The target is a carboxypeptidase regulatory-like domain-containing protein from Blastopirellula, possibly just one domain of it. The site is a patch of strands and neighboring loops, with a helical stretch to one side. The binding effects described here may be plausible, but they and the structures behind them are only predictions.

Target sequence: MARYGLLLLFSFLLTAVGCSPDGPPIAEVAGQVLLDGKPLPEAEVTFQPVSGRPSVGTTDPDGRFEVHYSATRKGALVGDHSVRISTYQAPHPIGPNGEMSSLKKEVVPHRYNRDTELTQTVESWGNNFVFELQSK

Starting design, a 67-residue minibinder: QNPYFPYSYRETKELIKALKRMVKEAEEAGDKRLAKILKIQLAEAKFDLYIMEKYGYIPPDEQEELQ

The predicted pose of the binder on its target:
């Protein structure tokens, strides 16, 4: 079981990752996040479908993002999503000597993340969404 | 409907450890093609683990492993 089971897992994983899944369609999703009219950098954008695993992305300095379903597959499942946008980042190790990152504070109101009111429908094409968030 | 992960949380953690070793061995052997393939698999496993941990997506039979 142990060593042969592990080898089977690797062989299966190699083939599964190299092939497209037979599940729901995935469509590319991109957009931009603004907070009070200004680009919001380094925010994680999460597209959580009604059923299935989420797709996530991070905004660049211009507030633009693309989401990924997996490390090699861009996009999100076609269908209705709740969207979460958050800038919080807990301290985490950043170096071999035990150095820790500083905490990144949340600047996005809870109505856009843990209690999100944001929804989007992902279509087969043309998924470019602009999120204009307000801090108040 | 139910695009679960291919492996359990525990299996994914063990797979990541094994893939790191295999990448290192392939690089030391000069097998660049194998190392590239293994690095792709490693990235997939790490992404899956990130999603499992952050958003709580664990297949039902592995939820005891989180406790």
């Amino acid at each position: 079981m142990a060593r042969y089971g592990l080898l089977l897992l690797f062989s299966f994983l190699l083939t599964a990752v190299g092939c497209s899944p037979d599940g729901p369609p995935i469509a590319e999703v991109a957009g931009q996040v603004l907070l009070d009219g200004k680009p919001l950098p380094e925010a994680e954008v999460t597209f959580q479908p009604v059923s299935g695993r989420p797709s996530v992305g991070t905004t660049d300095p211009d507030g633009r993002f693309e989401v990924h379903y997996s490390a090699t597959r861009k996009g999100a499942l076609v269908g209705d999503h709740s969207v979460r946008i958050s800038t919080y980042q807990a301290p985490h190790p950043i170096g071999p000597n035990g150095e820790m990152s500083s905490l990144k504070k949340e600047v996005v109101p809870h109505r856009y993340n843990r209690d999100t009111e944001l929804t989007q429908t992902v279509e087969s094409w043309g998924n470019n969404f602009v999120f204009e968030l307000q801090s108040k | 409907q139910n695009p679960y992960f291919p492996y359990s949380y525990r299996e994914t953690k063990e797979l990541i450890k094994a893939l790191k070793r295999m990448v290192k061995e392939a690089e030391e052997a000069g097998d660049k093609r194998l190392a590239k393939i293994l690095k792709i698999q490693l990235a997939e496993a790490k992404f899956d683990l990130y999603i499992m941990e952050k958003y709580g997506y664990i297949p039902p039979d592995e939820q005891e492993e989180l406790q």

The binder initially meets the target mostly through its second helix. Binder E44 hydrogen-bonds to target S70 and T72, while binder F47, I51 and Y55 cover the surface around target V56. Salt bridges join binder D48 to target R53 and binder K54 to target E44. Note that both chains have an E44. Every change is made in the binder and compared with the baseline, the best design so far.

Trial 1 makes the changes P3->D, Q41->M and Y55->F, which together are expected to enhance affinity. On the second helix, F55 gives up the tyrosine's hydrogen bonds to target E44 and T46 but still rests against target T46, P54 and V56, suggesting that the ring matters more than the hydroxyl. M41 adds target F10 to an existing contact with L13, a greasy environment that suits methionine. D3 has no lasting contact, although its neighbor Y4 now reaches target R53. The credit cannot be divided, and all three changes enter the baseline.

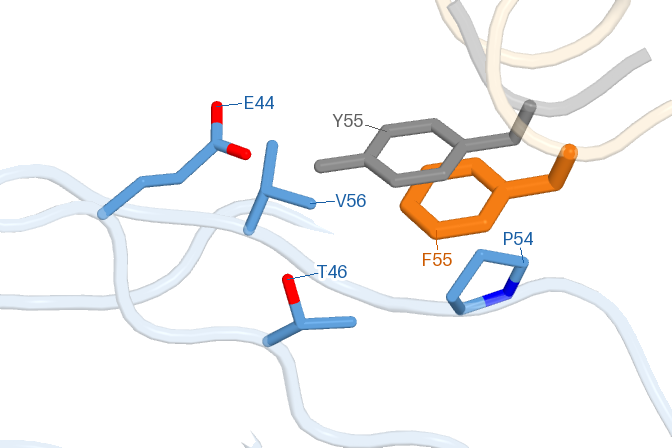
Y55->F beside target E44, T46, P54 and V56, with the old side chain gray, the new one orange and target residues blue. Each close-up shows one of several predicted models, with close polar atoms joined by dashes; some don't hold up in repeat predictions, and the text doesn't count them.

Trial 2 tries I51->V alone, and affinity is expected to fall. Isoleucine spans target P54 and V56, whereas valine, one carbon smaller, reaches only P54. Binder F47 also loses V56. The shorter side chain probably leaves this hydrophobic patch underfilled, and I51 stays.

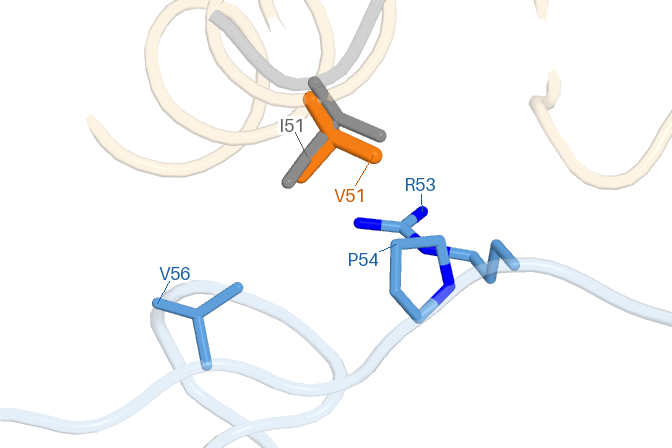
I51->V with target R53, P54 and V56.

Trial 3 combines L15->Y, K54->R and Y57->F, a set expected to reduce affinity. R54 preserves the salt bridge to target E44, and position 15 in the first helix loses only a glancing contact. In the loop after the second helix, F57 lies against target G52, R53 and P54 but cannot make the tyrosine's hydrogen bond to the G52 backbone. That loss is a plausible cause, though it is not isolated. The baseline stands.

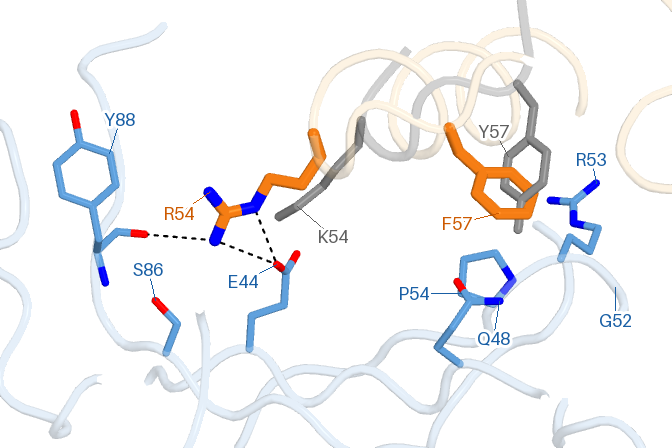
Y57->F and K54->R with target E44, Q48, G52, R53, P54, S86 and Y88.

In trial 4, Y4->D, F47->Y and P59->D are expected to leave affinity about the same. D4 still touches target G52 but loses the hydrogen bond to its backbone and the contact with R53, which binder Y57 picks up. Y47 keeps target S70 and A71 while letting go of V56, H68 and Y69. Binder Y50 loses its hydrogen bond to target E44, binder I51 leaves V56, and position 59 remains unengaged. The contacts do not explain why these losses cost so little. Nothing is carried forward.

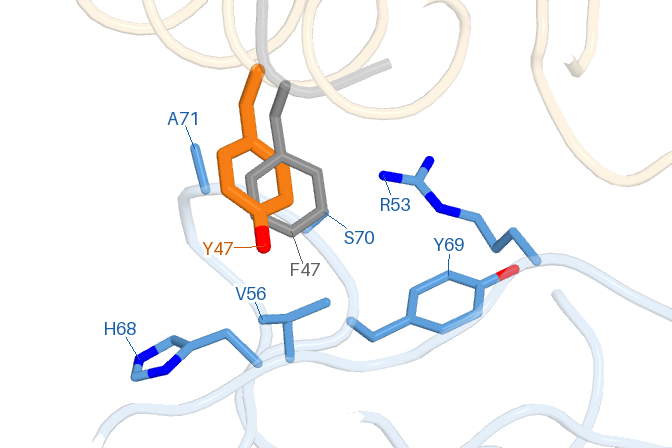
F47->Y with target R53, V56, H68, Y69, S70 and A71.

Trial 5 introduces Y7->V, A29->W and E44->Y, and a large reduction in affinity is expected. The binder can no longer be placed reliably, so only the old contacts can guide us. Binder Y7 lay along target L13, A16 and V17, and binder A29 only grazed the target. Binder E44 hydrogen-bonded to target S70 and to both the side chain and backbone of T72. A carboxylate suits such a cluster of donors, and tyrosine probably cannot replace it. The set is dropped.

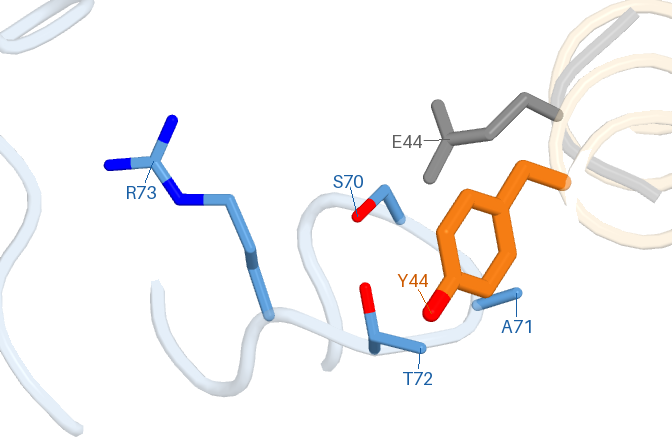
E44->Y with target S70, A71, T72 and R73.

Trial 6, with L19->N, E44->W and Y57->F, is expected to reduce affinity sharply. Again the placement is uncertain, and the baseline is kept. Tryptophan lacks the glutamate's acceptor oxygens, and F57 lacks the hydroxyl that bonded to target G52. Binder L19 had no steady contact, but a polar replacement might destabilize the first helix's packing.

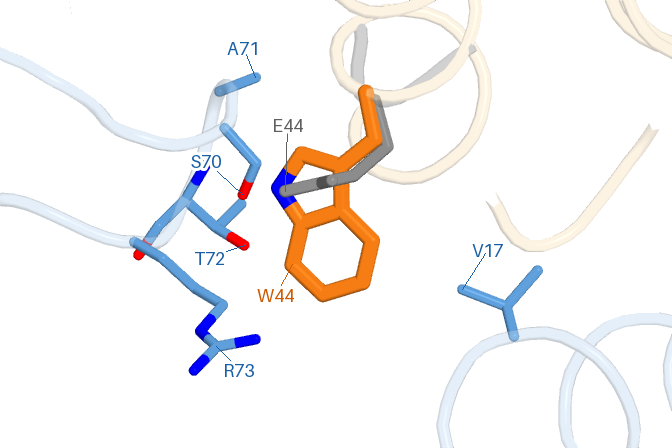
E44->W laid onto the earlier design's pose, with target V17, S70, A71, T72 and R73.

The changes in trial 7 are F5->W, Y7->Q and F47->D, and they are expected to reduce affinity greatly. No dependable binding mode emerges. Previously, binder F5 leaned on target R53, binder Y7 on the helical stretch, and binder F47 on target V56 and H68 through A71. Burying a short, charged aspartate in place of that ring is likely costly, though the other changes may contribute. None is retained.

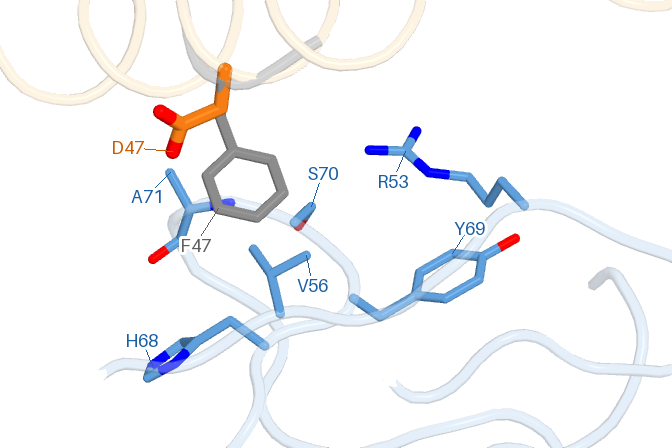
F47->D laid onto the earlier design's pose, with target R53, V56, H68, Y69, S70 and A71.

Trial 8 brings P6->I, E44->K and D48->N, for a steep expected drop in affinity. The binder docks differently. I6 moves from target V17 to R84, S86, N113 and R114. K44 abandons target S70 and T72 for target E44 and Y88, and N48 has no steady partner. Removing both acidic side chains probably undoes the original anchoring, and the new contacts do not appear to compensate. The baseline holds.

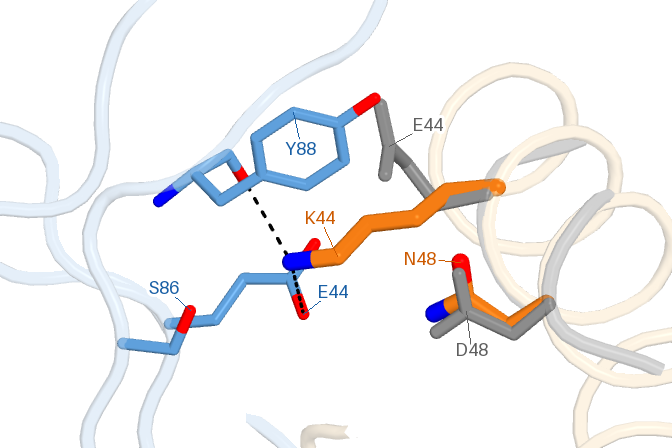
E44->K and D48->N with target E44, S86 and Y88, the old binder laid onto the new pose.

For trial 9, P6->S, I40->N and K54->Y, expected affinity is far lower. The model finds no trustworthy arrangement. Binder P6 had rested on target V17, and binder I40 only brushed target T72. The clearest chemical loss is the positive charge at binder position 54, since tyrosine cannot form a salt bridge with target E44. These changes are discarded.

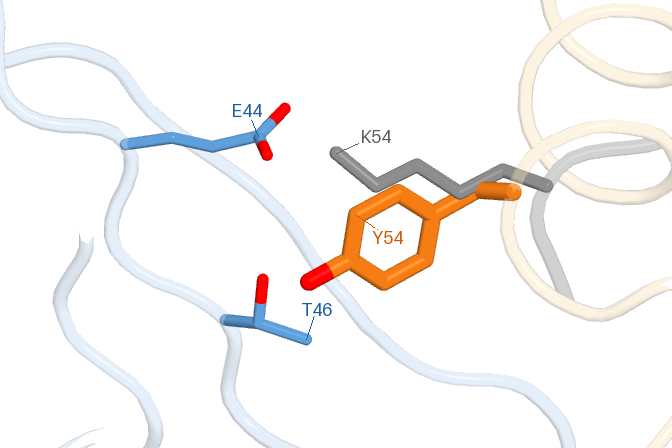
K54->Y with target E44 and T46.

Trial 10 tests M22->L, L34->M and D48->N, which are expected to reduce affinity. In the first helix, L22 loses methionine's contacts with target L6 and L9, while M34 loses a marginal one with L6. N48 still hydrogen-bonds to target R53, but a neutral amide gives up the charge attraction. Either the lost packing or the lost salt bridge could be responsible, and the baseline is unchanged.

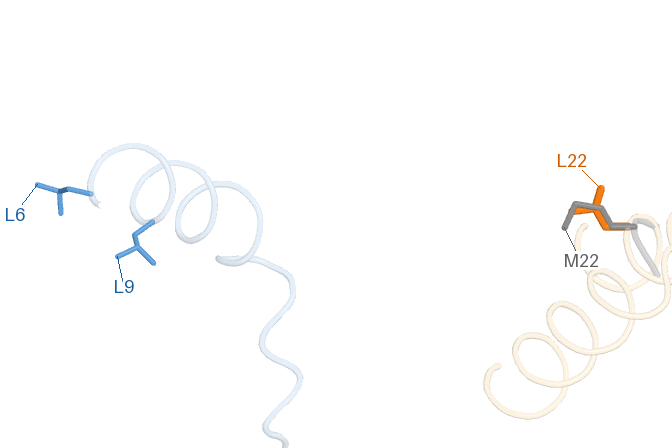
M22->L with target L6 and L9.

Trial 11 makes the single change P59->S, which is expected to enhance affinity. Neither residue holds a contact with the target, so the interface offers no direct explanation. Serine may let the binder's C-terminal loop relax. S59 joins the baseline.

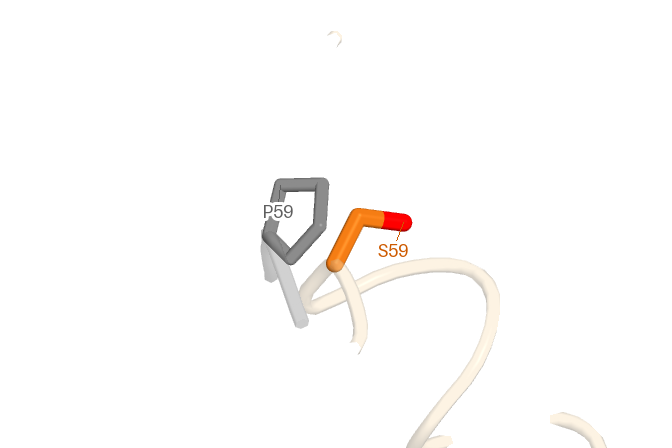
P59->S, with no target residue close enough to be drawn.

Trial 12 applies Y4->D, M22->S and F55->T, and affinity is expected to fall a long way. D4 trades hydrogen bonds with target S51 and G52 for one to the R53 backbone. Position 22 has no steady contact before or after in this background. T55 touches only target P54, where phenylalanine also covered T46 and V56. Because Y4->D was tolerated within trial 4, the missing ring at 55 is a likelier cause, although S22 could also weaken the fold. The set is not adopted.

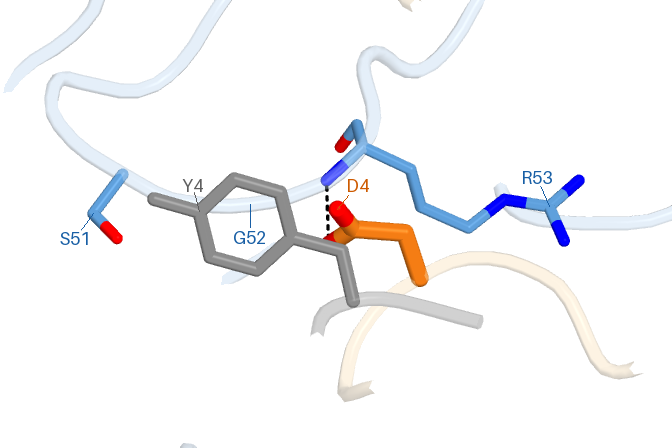
Y4->D with target S51, G52 and R53.

In trial 13, Q1->N is expected to have little effect on affinity. Neither amide engages the target. Elsewhere, binder Y7, M22 and M41 gain contacts with target F12, L9 and L13 respectively, without a predicted benefit. The baseline keeps Q1.

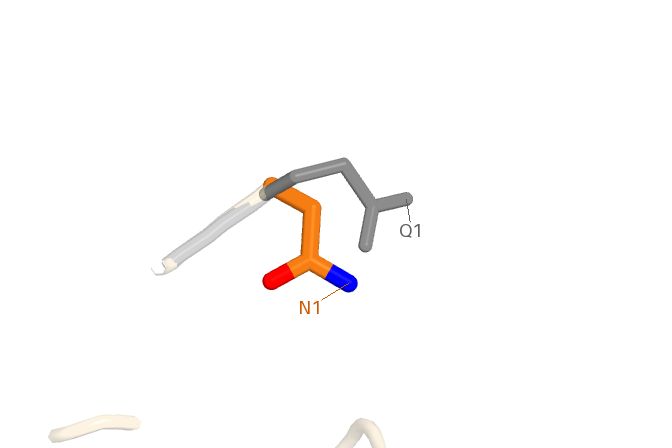
Q1->N, with no target residue close enough to be drawn.

Trial 14 groups R21->S, F47->R and Y50->F, which are expected to reduce affinity severely. The binder's position becomes uncertain. Binder R21 had no steady partner, and the hydrogen bond from binder Y50 to target E44 also vanished in trial 4 without a net cost. Suspicion therefore falls on R47, which, like aspartate earlier, puts a charge where a ring sat. The baseline remains.

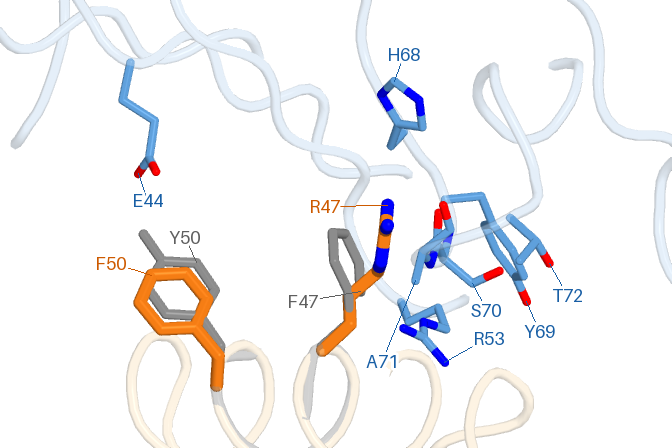
F47->R and Y50->F laid onto the earlier design's pose, with target E44, R53 and H68 through T72.

With Y4->R, I40->M and K54->H, trial 15 is expected to reduce affinity markedly. R4 touches target Q48 and G52 without the tyrosine's hydrogen bonds, and M40 is out of contact. H54, shorter than lysine and mostly neutral, only skims target E44, Q89 and H92. The binder shifts, its F5 and Y7 gaining contacts while its E44, F47 and I51 each lose some packing. As in trial 9, the missing salt bridge may be part of the cause. The changes are set aside.

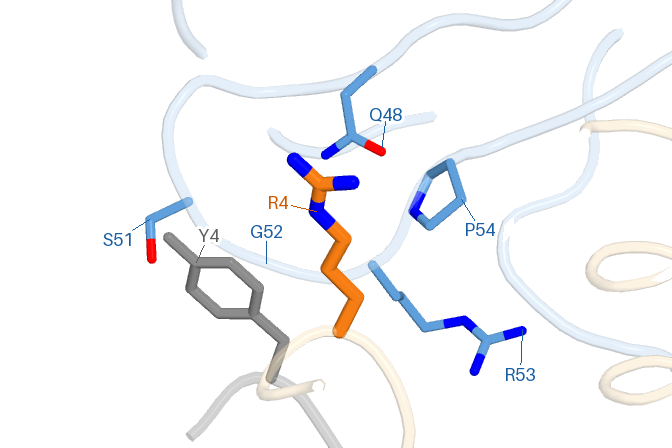
Y4->R with target Q48, S51, G52, R53 and P54.

Trial 16 combines Q1->N, D3->P and F47->Y, and is expected to enhance affinity. The binder shifts, and N1 lightly brushes target D22 through P24. P3 nestles against target G52 and L77, while its backbone hydrogen-bonds to the target R53 backbone and to Y69. Y47 again keeps only target S70 and A71. Binder Y4 exchanges packing with target R53 for S51, binder Y50 loses target E44, and binder I51 loses V56. The newly seated N-terminal loop may explain the gain, but the starting design's P3 hardly engaged the target, so proline alone is not enough. All three changes are kept.

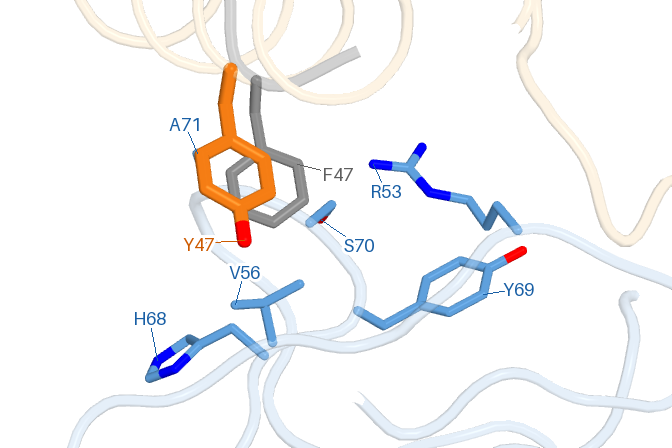
F47->Y with target R53, V56, H68, Y69, S70 and A71.

This is the best design overall, with a confidently modelled interface and far higher expected affinity than the start. It carries Q1->N, Q41->M, F47->Y, Y55->F and P59->S.

Final sequence: NNPYFPYSYRETKELIKALKRMVKEAEEAGDKRLAKILKIMLAEAKYDLYIMEKFGYISPDEQEELQ

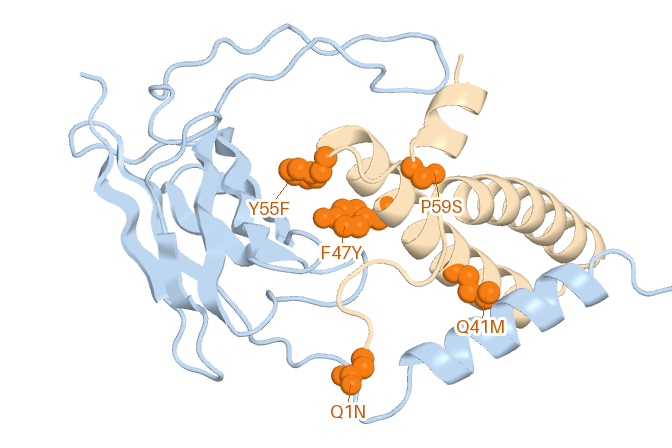
The whole final complex, with the target pale blue, the binder pale orange and side chains that differ from the start as orange spheres.

The predictions favor a second helix with charged anchors around a hydrophobic center, although most of the evidence comes from grouped changes. Binder position 44 wants glutamate for target S70 and T72, position 48 aspartate for target R53, and position 54 a long, positive side chain for target E44. Between them, the models prefer phenylalanine or tyrosine at 47, isoleucine at 51, and a ring at 55 to cover target T46, P54 and V56. In the flanking loops, they favor binder P3, Y4 and F5 along target S51 through R53, binder Y7 against the target's helical stretch, and a hydrogen-bonding tyrosine at 57, which ends up paired with target Q48. Serine is preferred to proline at 59, for reasons the contacts leave open. The changes to avoid, on these predictions, are an aromatic or positive residue at 44, a charge at 47, loss of charge at 48 or 54, and smaller side chains at 51 or 55.